Client: The target is pheromone binding protein 3 from Dryophthorinae, with the sequence MKNSLIGAFVLCTWLLDYVQLAPPPTFQLPSEEERNRIALKCIDEVMIEKNIIEEVLKTQVLPHDDQKYKKFLECSYRKQGFLSLDGSRMLYDNLFLFLSEFYEIEDLDALQHCKFIKSKDAGDLCFQNLSCILDALRTVETLNGEDENNVQ

The starting minibinder is DKEFYEAMLIRADLLIEAIKKGGPEQLRFFIVALYFSIYPVLKVVEDEEDKKFLEELKKQVLAAKNNAEVEKYAQKLKKVVERKLKEEEQ

This is the structural model for those sequences.
Amino acid sequence: MKNSLIGAFVLCTWLLDYVQLAPPPTFQLPSEEERNRIALKCIDEVMIEKNIIEEVLKTQVLPHDDQKYKKFLECSYRKQGFLSLDGSRMLYDNLFLFLSEFYEIEDLDALQHCKFIKSKDAGDLCFQNLSCILDALRTVETLNGEDENNVQ
Amino acid sequence: DKEFYEAMLIRADLLIEAIKKGGPEQLRFFIVALYFSIYPVLKVVEDEEDKKFLEELKKQVLAAKNNAEVEKYAQKLKKVVERKLKEEEQ
Repeated sequence: MKNSLIGAFVLCTWLLDYVQLAPPPTFQLPSEEERNRIALKCIDEVMIEKNIIEEVLKTQVLPHDDQKYKKFLECSYRKQGFLSLDGSRMLYDNLFLFLSEFYEIEDLDALQHCKFIKSKDAGDLCFQNLSCILDALRTVETLNGEDENNVQ
Repeated sequence: DKEFYEAMLIRADLLIEAIKKGGPEQLRFFIVALYFSIYPVLKVVEDEEDKKFLEELKKQVLAAKNNAEVEKYAQKLKKVVERKLKEEEQ
């Protein structure tokens, strides 16, 4: 094996964190029914109170410093295909595909900085990622509202 | 930055290979993946002609009708990245 090929492979491994591989052809977004089933399964596995999850969905306010909620996110994101099986990284191509069902792709530019969030704990990684996404999406919704109000 | 363009070249090649092997049911995935591959390059390039080219490329990707069109646009991104990498090596 030539030294130039070995050097190129070593350099590429240092950059893999923000170069995300295309997912395998078999990945499919889970249906709403499947996402609900996953949520119920993760509530049961983590033994988190269901009302905590319901309150987050209603208010979009995340429970700070709640280890069970972080474990719920880890369980849910892994099963939905948004977190790698070993919990080490978010699968952003899959996550952006999911979000593109609800937002214009161009509006998701506001979320691109969330890709660089790192944490050694998988639950914390998911929590920080979700917090970043919610903050970014609130900004997108505010600017869209302002544009409507300014139309003469 | 040489390391950044090397990483983006690897991503472009992997995406092109995936598009060639993929079925039509994956069209939206390839559109999303390519769109968000353009963004980091656009943030880094300084030349106004490159910025205009990449902004237009984003619009073309969003309008792609089939995998062949997405592959064509991925090749255009790859060419920009290859040229920028050569410029960094000088």

Consultant: Every structure and outcome here is a computed prediction, plausible but unverified by experiment.

Client: If I31V and Y35L are made, is the result a stronger or weaker binder?

Consultant: Much weaker, the prediction says. On the binder's second helix, Ile31 only grazes target Ile105, but Tyr35 lies against target Ile105, Glu106 and Asp109 and hydrogen-bonds to Asp109. Leucine has neither the ring nor the hydroxyl. The mutant has no reliable bound arrangement, so blaming Tyr35's loss is an inference.

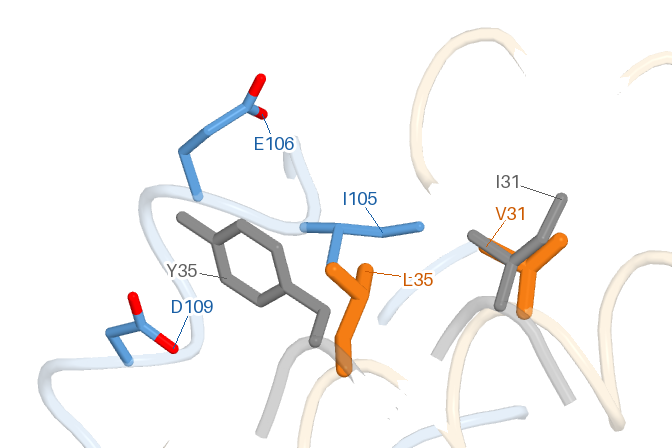
Y35L and I31V near target Ile105, Glu106 and Asp109, with old side chains gray, new ones orange and target residues blue. Here and below, any dashes link polar atoms that lie close in one sampled model; only those that persist from model to model count as bonds in the text.

Client: True or false: I31M with Y35R favors binding.

Consultant: False; it is predicted to disfavor binding heavily, again without a dependable pose. Arginine might seem suited to the target's acidic Glu106 and Asp109, but a flexible charged chain may be a poor substitute for a flat ring against target Ile105. Met31 could also contribute.

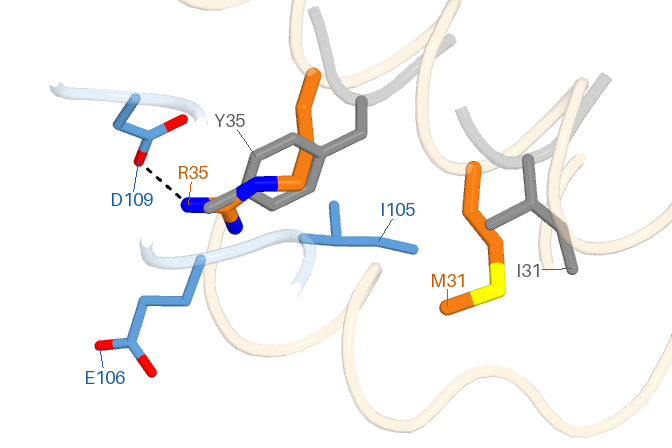
Y35R and I31M beside target Ile105, Glu106 and Asp109.

Client: Does K43E bind more tightly or more loosely?

Consultant: More tightly, as modelled, and it becomes the incumbent. Neither lysine nor glutamate at this second-helix position keeps a steady contact with the target, so contacts don't explain the gain. Less positive charge may help indirectly.

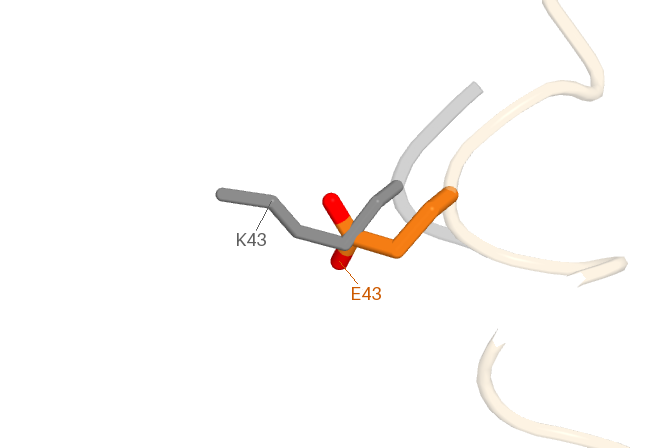
K43E, with no target residue close enough to draw.

Client: Is R28L with L62R expected to keep, gain or lose binding?

Consultant: Likely to lose a great deal. Binder Arg28 hydrogen-bonds to target Ser100, including its backbone; leucine gives that up and rests against target Leu97. On the third helix, Leu62 touches target Ile105 and Glu106, whereas arginine forms a salt bridge with Glu106 but leaves Ile105. Binder Val32 loses Ile105 too. The new bridge apparently cannot repay those losses.

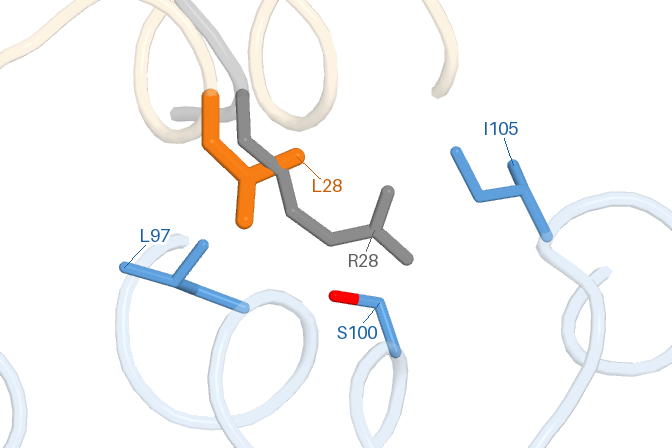
R28L with target Leu97, Ser100 and Ile105.

Client: Is E3D with Y35L an upgrade?

Consultant: No, a large predicted downgrade, with no trustworthy placement on the target. Glu3, on the binder's first helix, merely brushes target Leu15. Tyr35 has now been replaced alongside different peripheral mutations with the same result, which points to its ring and its hydrogen bond to target Asp109, without isolating them.

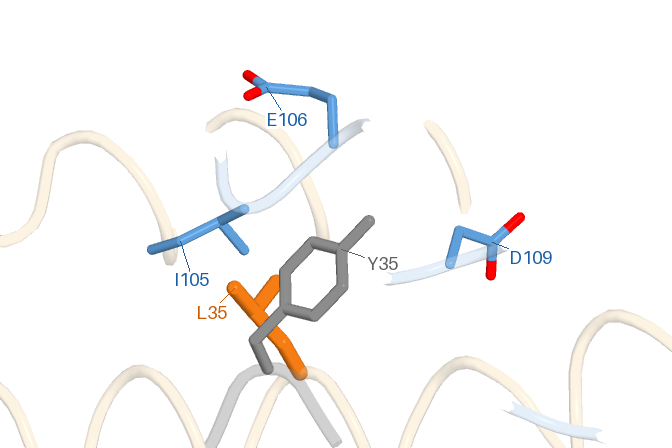
Y35L beside target Ile105, Glu106 and Asp109.

Client: Would M8I with F29H make a stronger or weaker binder?

Consultant: Weaker, by prediction. Binder Phe29, on the second helix, spans target Pro23, Asp93 and Leu97; the smaller, more polar histidine keeps only Leu97. On the first helix, Ile8 loses Met8's faint touch on target Tyr18, and Leu14 parts from target Ala22. Thinner nonpolar packing is a plausible cause.

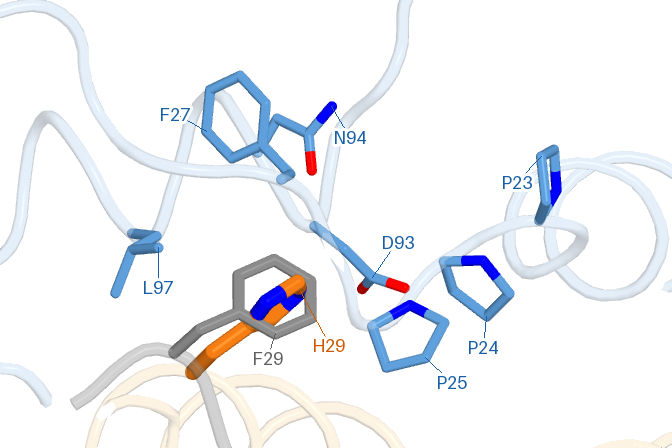
F29H among target residues including Pro23, Asp93 and Leu97.

Client: True or false: A33N with F36N favors binding.

Consultant: False; it is computed to disfavor binding. On the second helix, Asn33 hydrogen-bonds to target Asp93, which alanine hardly reached. But Phe36 lay against target Phe96, Ile105, Leu108 and Gln112, and Asn36 retains only Phe96 and a hydrogen bond to Gln112. Binder Phe29 also loses Asp93. New hydrogen bonds seem a poor exchange for a ring covering a largely hydrophobic patch.

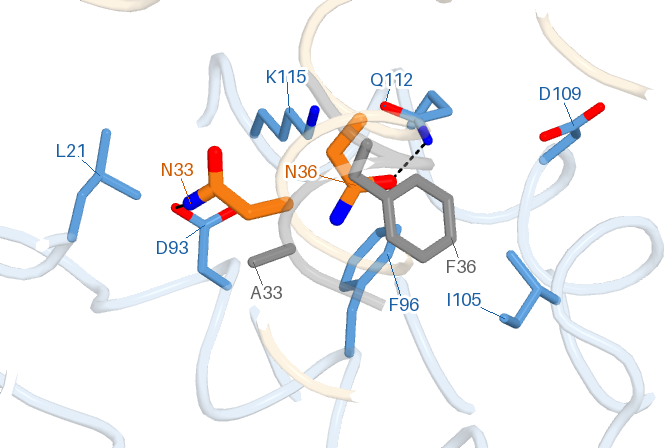
F36N and A33N with target residues including Asp93, Phe96, Ile105 and Gln112.

Client: Does M8K with L62F bind more tightly or more loosely than the incumbent?

Consultant: Far more loosely in the prediction, which finds no convincing pose. Binder Leu62 fits against target Ile105 and Glu106, where a rigid ring may be too bulky. Lys8 also puts a charge where methionine skimmed target Tyr18. Either could be responsible.

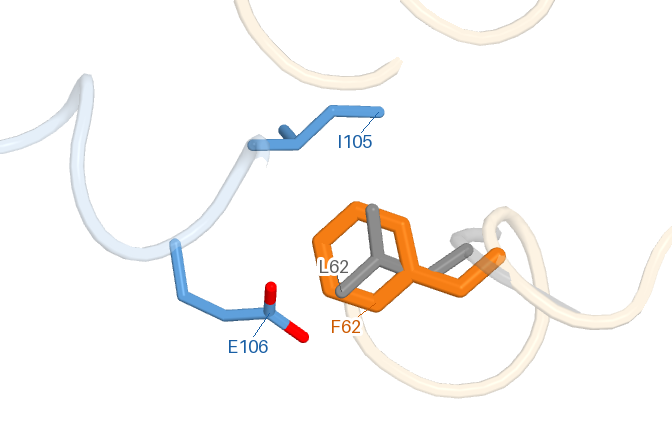
L62F next to target Ile105 and Glu106.

Client: Should F29W with V32R keep, gain or lose binding?

Consultant: It is expected to lose heavily, and how it would sit is uncertain. Binder Val32, on the second helix, nestles among target Phe96, Leu97 and Ile105, an unwelcoming place for a long, charged arginine. Tryptophan may also crowd the space Phe29 occupies by target Pro23, Asp93 and Leu97.

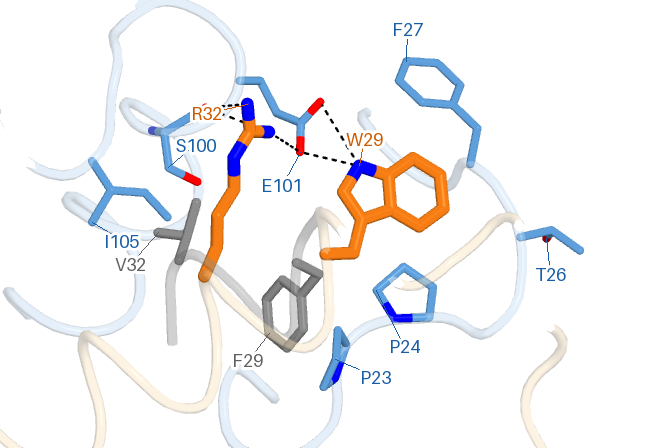
F29W and V32R with target residues including Pro23, Ser100, Glu101 and Ile105.

Client: Is L15K with F29A an upgrade?

Consultant: No, a predicted downgrade, and the binder shifts. Its Ala29 keeps only target Leu97. On the first helix, Leu15 just grazed target Pro23; Lys15 forms a salt bridge with target Asp93, but binder Arg11 loses its own bridge there. Binder Leu14 leaves target Ala22, while Phe36 gains a backbone hydrogen bond to target Lys115 and Tyr39 meets target Phe116. Those gains seemingly fall short of replacing the lost packing.

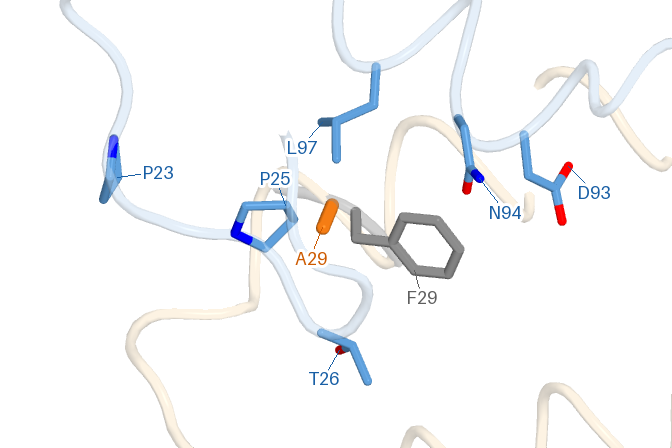
F29A among target residues including Pro23, Asp93 and Leu97.

Client: With Q26N and R28K, is the binder stronger or weaker?

Consultant: Much stronger, as predicted, so both join K43E in the incumbent. Binder Lys28 preserves arginine's hydrogen bonding to target Ser100, lies against target Leu97 and adds a salt bridge with target Glu101. Nearby on the second helix, Asn26 trades glutamine's hydrogen bond to the target Pro25 backbone for contact with target Thr26. Lysine's added charge pairing is an attractive explanation, though the mutations share the credit.

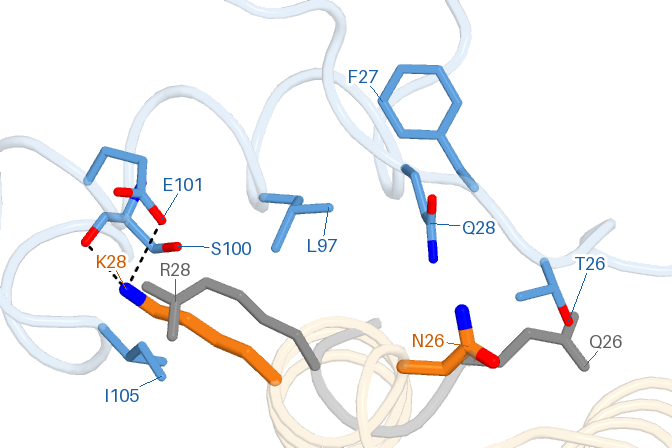
R28K and Q26N with target residues including Thr26, Leu97, Ser100 and Glu101.

Client: True or false: R11N with V32L favors binding.

Consultant: False; the prediction strongly disfavors it and leaves the pose unresolved. Neutral asparagine cannot reproduce binder Arg11's salt bridge with target Asp93. Leucine stays hydrophobic but is larger than Val32, and may not fit between target Phe96, Leu97 and Ile105.

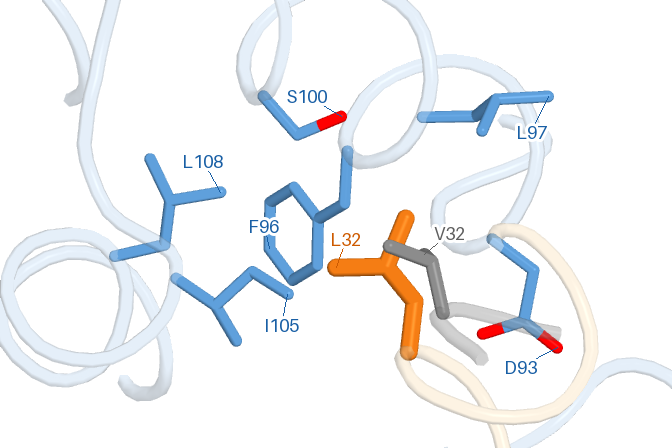
V32L among target residues including Phe96, Leu97 and Ile105.

Client: Does F4Y with K51Q bind more tightly or more loosely?

Consultant: Much more loosely, as computed. Phe4, on the binder's first helix, rests on target Leu15 and Val19, while tyrosine only skims target Leu11 and Trp14. Binder Tyr39 also loses its packing against target Asp109. Position 51, on the third helix, has no lasting contact either way, so I suspect the added hydroxyl suits this nonpolar stretch poorly.

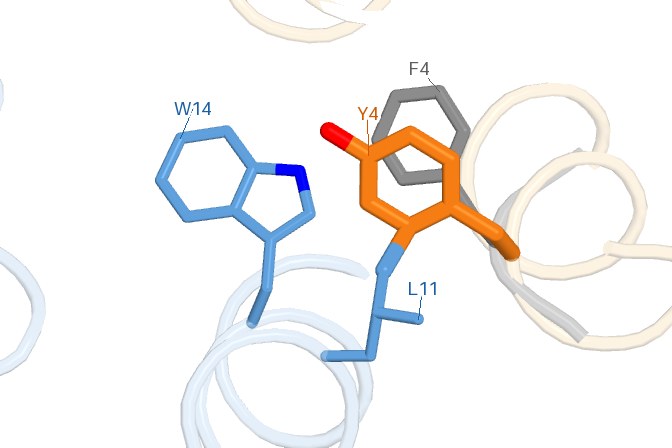
F4Y near target Leu11 and Trp14, with the old binder laid onto the new pose.

Client: Is R11H with E46R likely to keep, gain or lose binding?

Consultant: Likely to lose substantially. Binder His11 lies against target Tyr18 instead of pairing with target Asp93, and the pose moves. In a binder loop, Arg46 brushes target Ser4, where glutamate had no steady contact. Histidine, shorter and mostly uncharged, probably cannot serve as arginine's anchor.

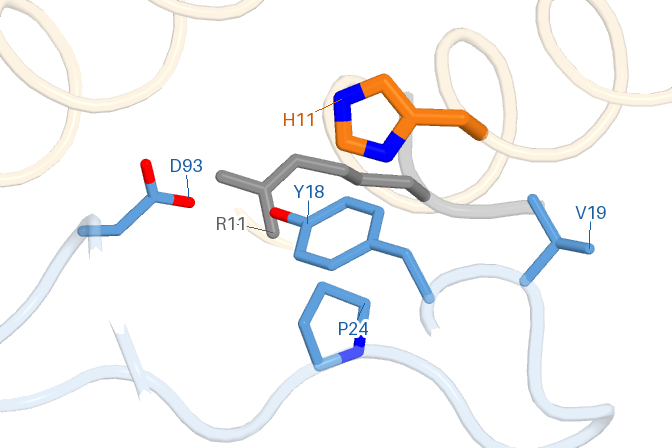
R11H with target Tyr18, Val19, Pro24 and Asp93.

Client: Is R11A with V44E an upgrade?

Consultant: No, a steep downgrade in the prediction. Binder Ala11 has no stable target contact, nor does position 44 on the second helix, before or after. The pose shifts and binder Tyr39 slips from target Asp109. Every Arg11 replacement so far fares badly, which implicates the Asp93 bridge, although each has a companion mutation.

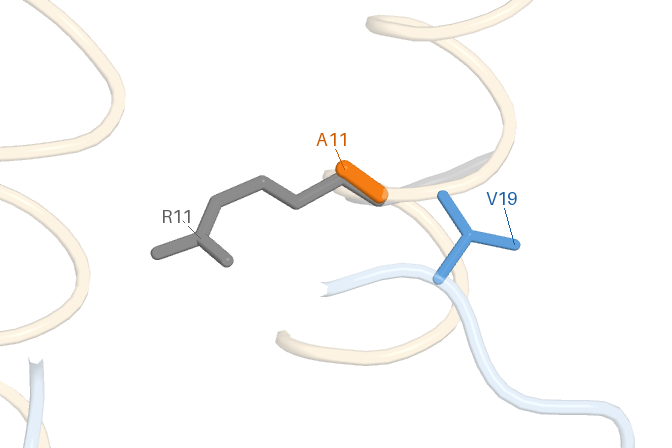
R11A near target Val19, with the old binder laid onto the new pose.

Client: If A33V and P40D are made, is the binder stronger or weaker?

Consultant: Stronger, the prediction says, and both are kept. Binder Val33 settles against target Asp93, which alanine scarcely touched. Farther along the second helix, Asp40 exchanges proline's contact with target Tyr18 for a salt bridge with target Lys115. Closer packing and charge pairing may both help, and removing proline could steady the helix.

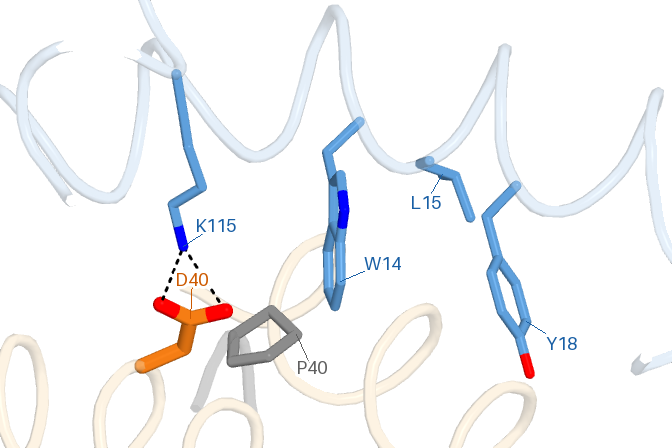
P40D with target Trp14, Leu15, Tyr18 and Lys115.

Client: Which design is best overall?

Consultant: The one carrying Q26N, R28K, A33V, P40D and K43E. It is predicted to bind far better than the start, with a confidently modelled interface. Its sequence is DKEFYEAMLIRADLLIEAIKKGGPENLKFFIVVLYFSIYDVLEVVEDEEDKKFLEELKKQVLAAKNNAEVEKYAQKLKKVVERKLKEEEQ

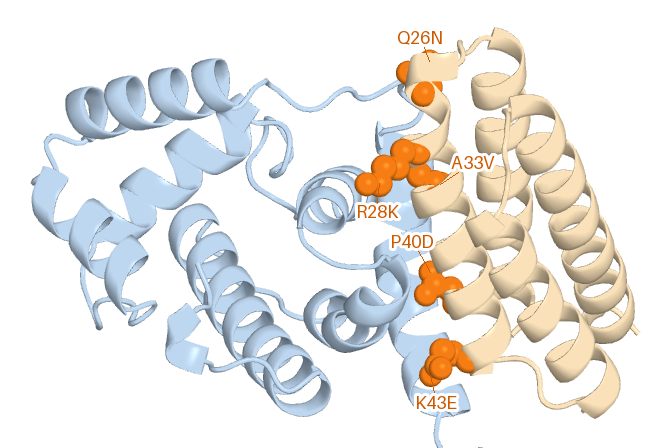
The whole final complex, target pale blue and binder pale orange, with side chains that differ from the start as orange spheres.

Client: What does this target want from a binder?

Consultant: The predictions favor a second helix that lays nonpolar side chains across target Phe96, Leu97, Ile105 and Leu108. That means phenylalanine at binder positions 29 and 36, a compact valine at 32, and tyrosine at 35, which also hydrogen-bonds to target Asp109. Binder Tyr39, Val33 and Leu62 extend that surface, while Phe4 and Leu14 meet target Leu11 and Pro24, and Asn26 meets target Thr26.

Around this core they favor matched charges: binder Arg11 with target Asp93, Lys28 with target Glu101 while hydrogen-bonding to Ser100, and Asp40 with target Lys115. Glutamate is preferred to lysine at binder position 43, for reasons the contacts don't show.

They disfavor removing Arg11 or Tyr35, shrinking the phenylalanines, enlarging residues 29, 32 or 62, adding a hydroxyl at 4, and buying a polar contact at the cost of core packing. Most mutations come in pairs, so these preferences for individual positions remain inferences.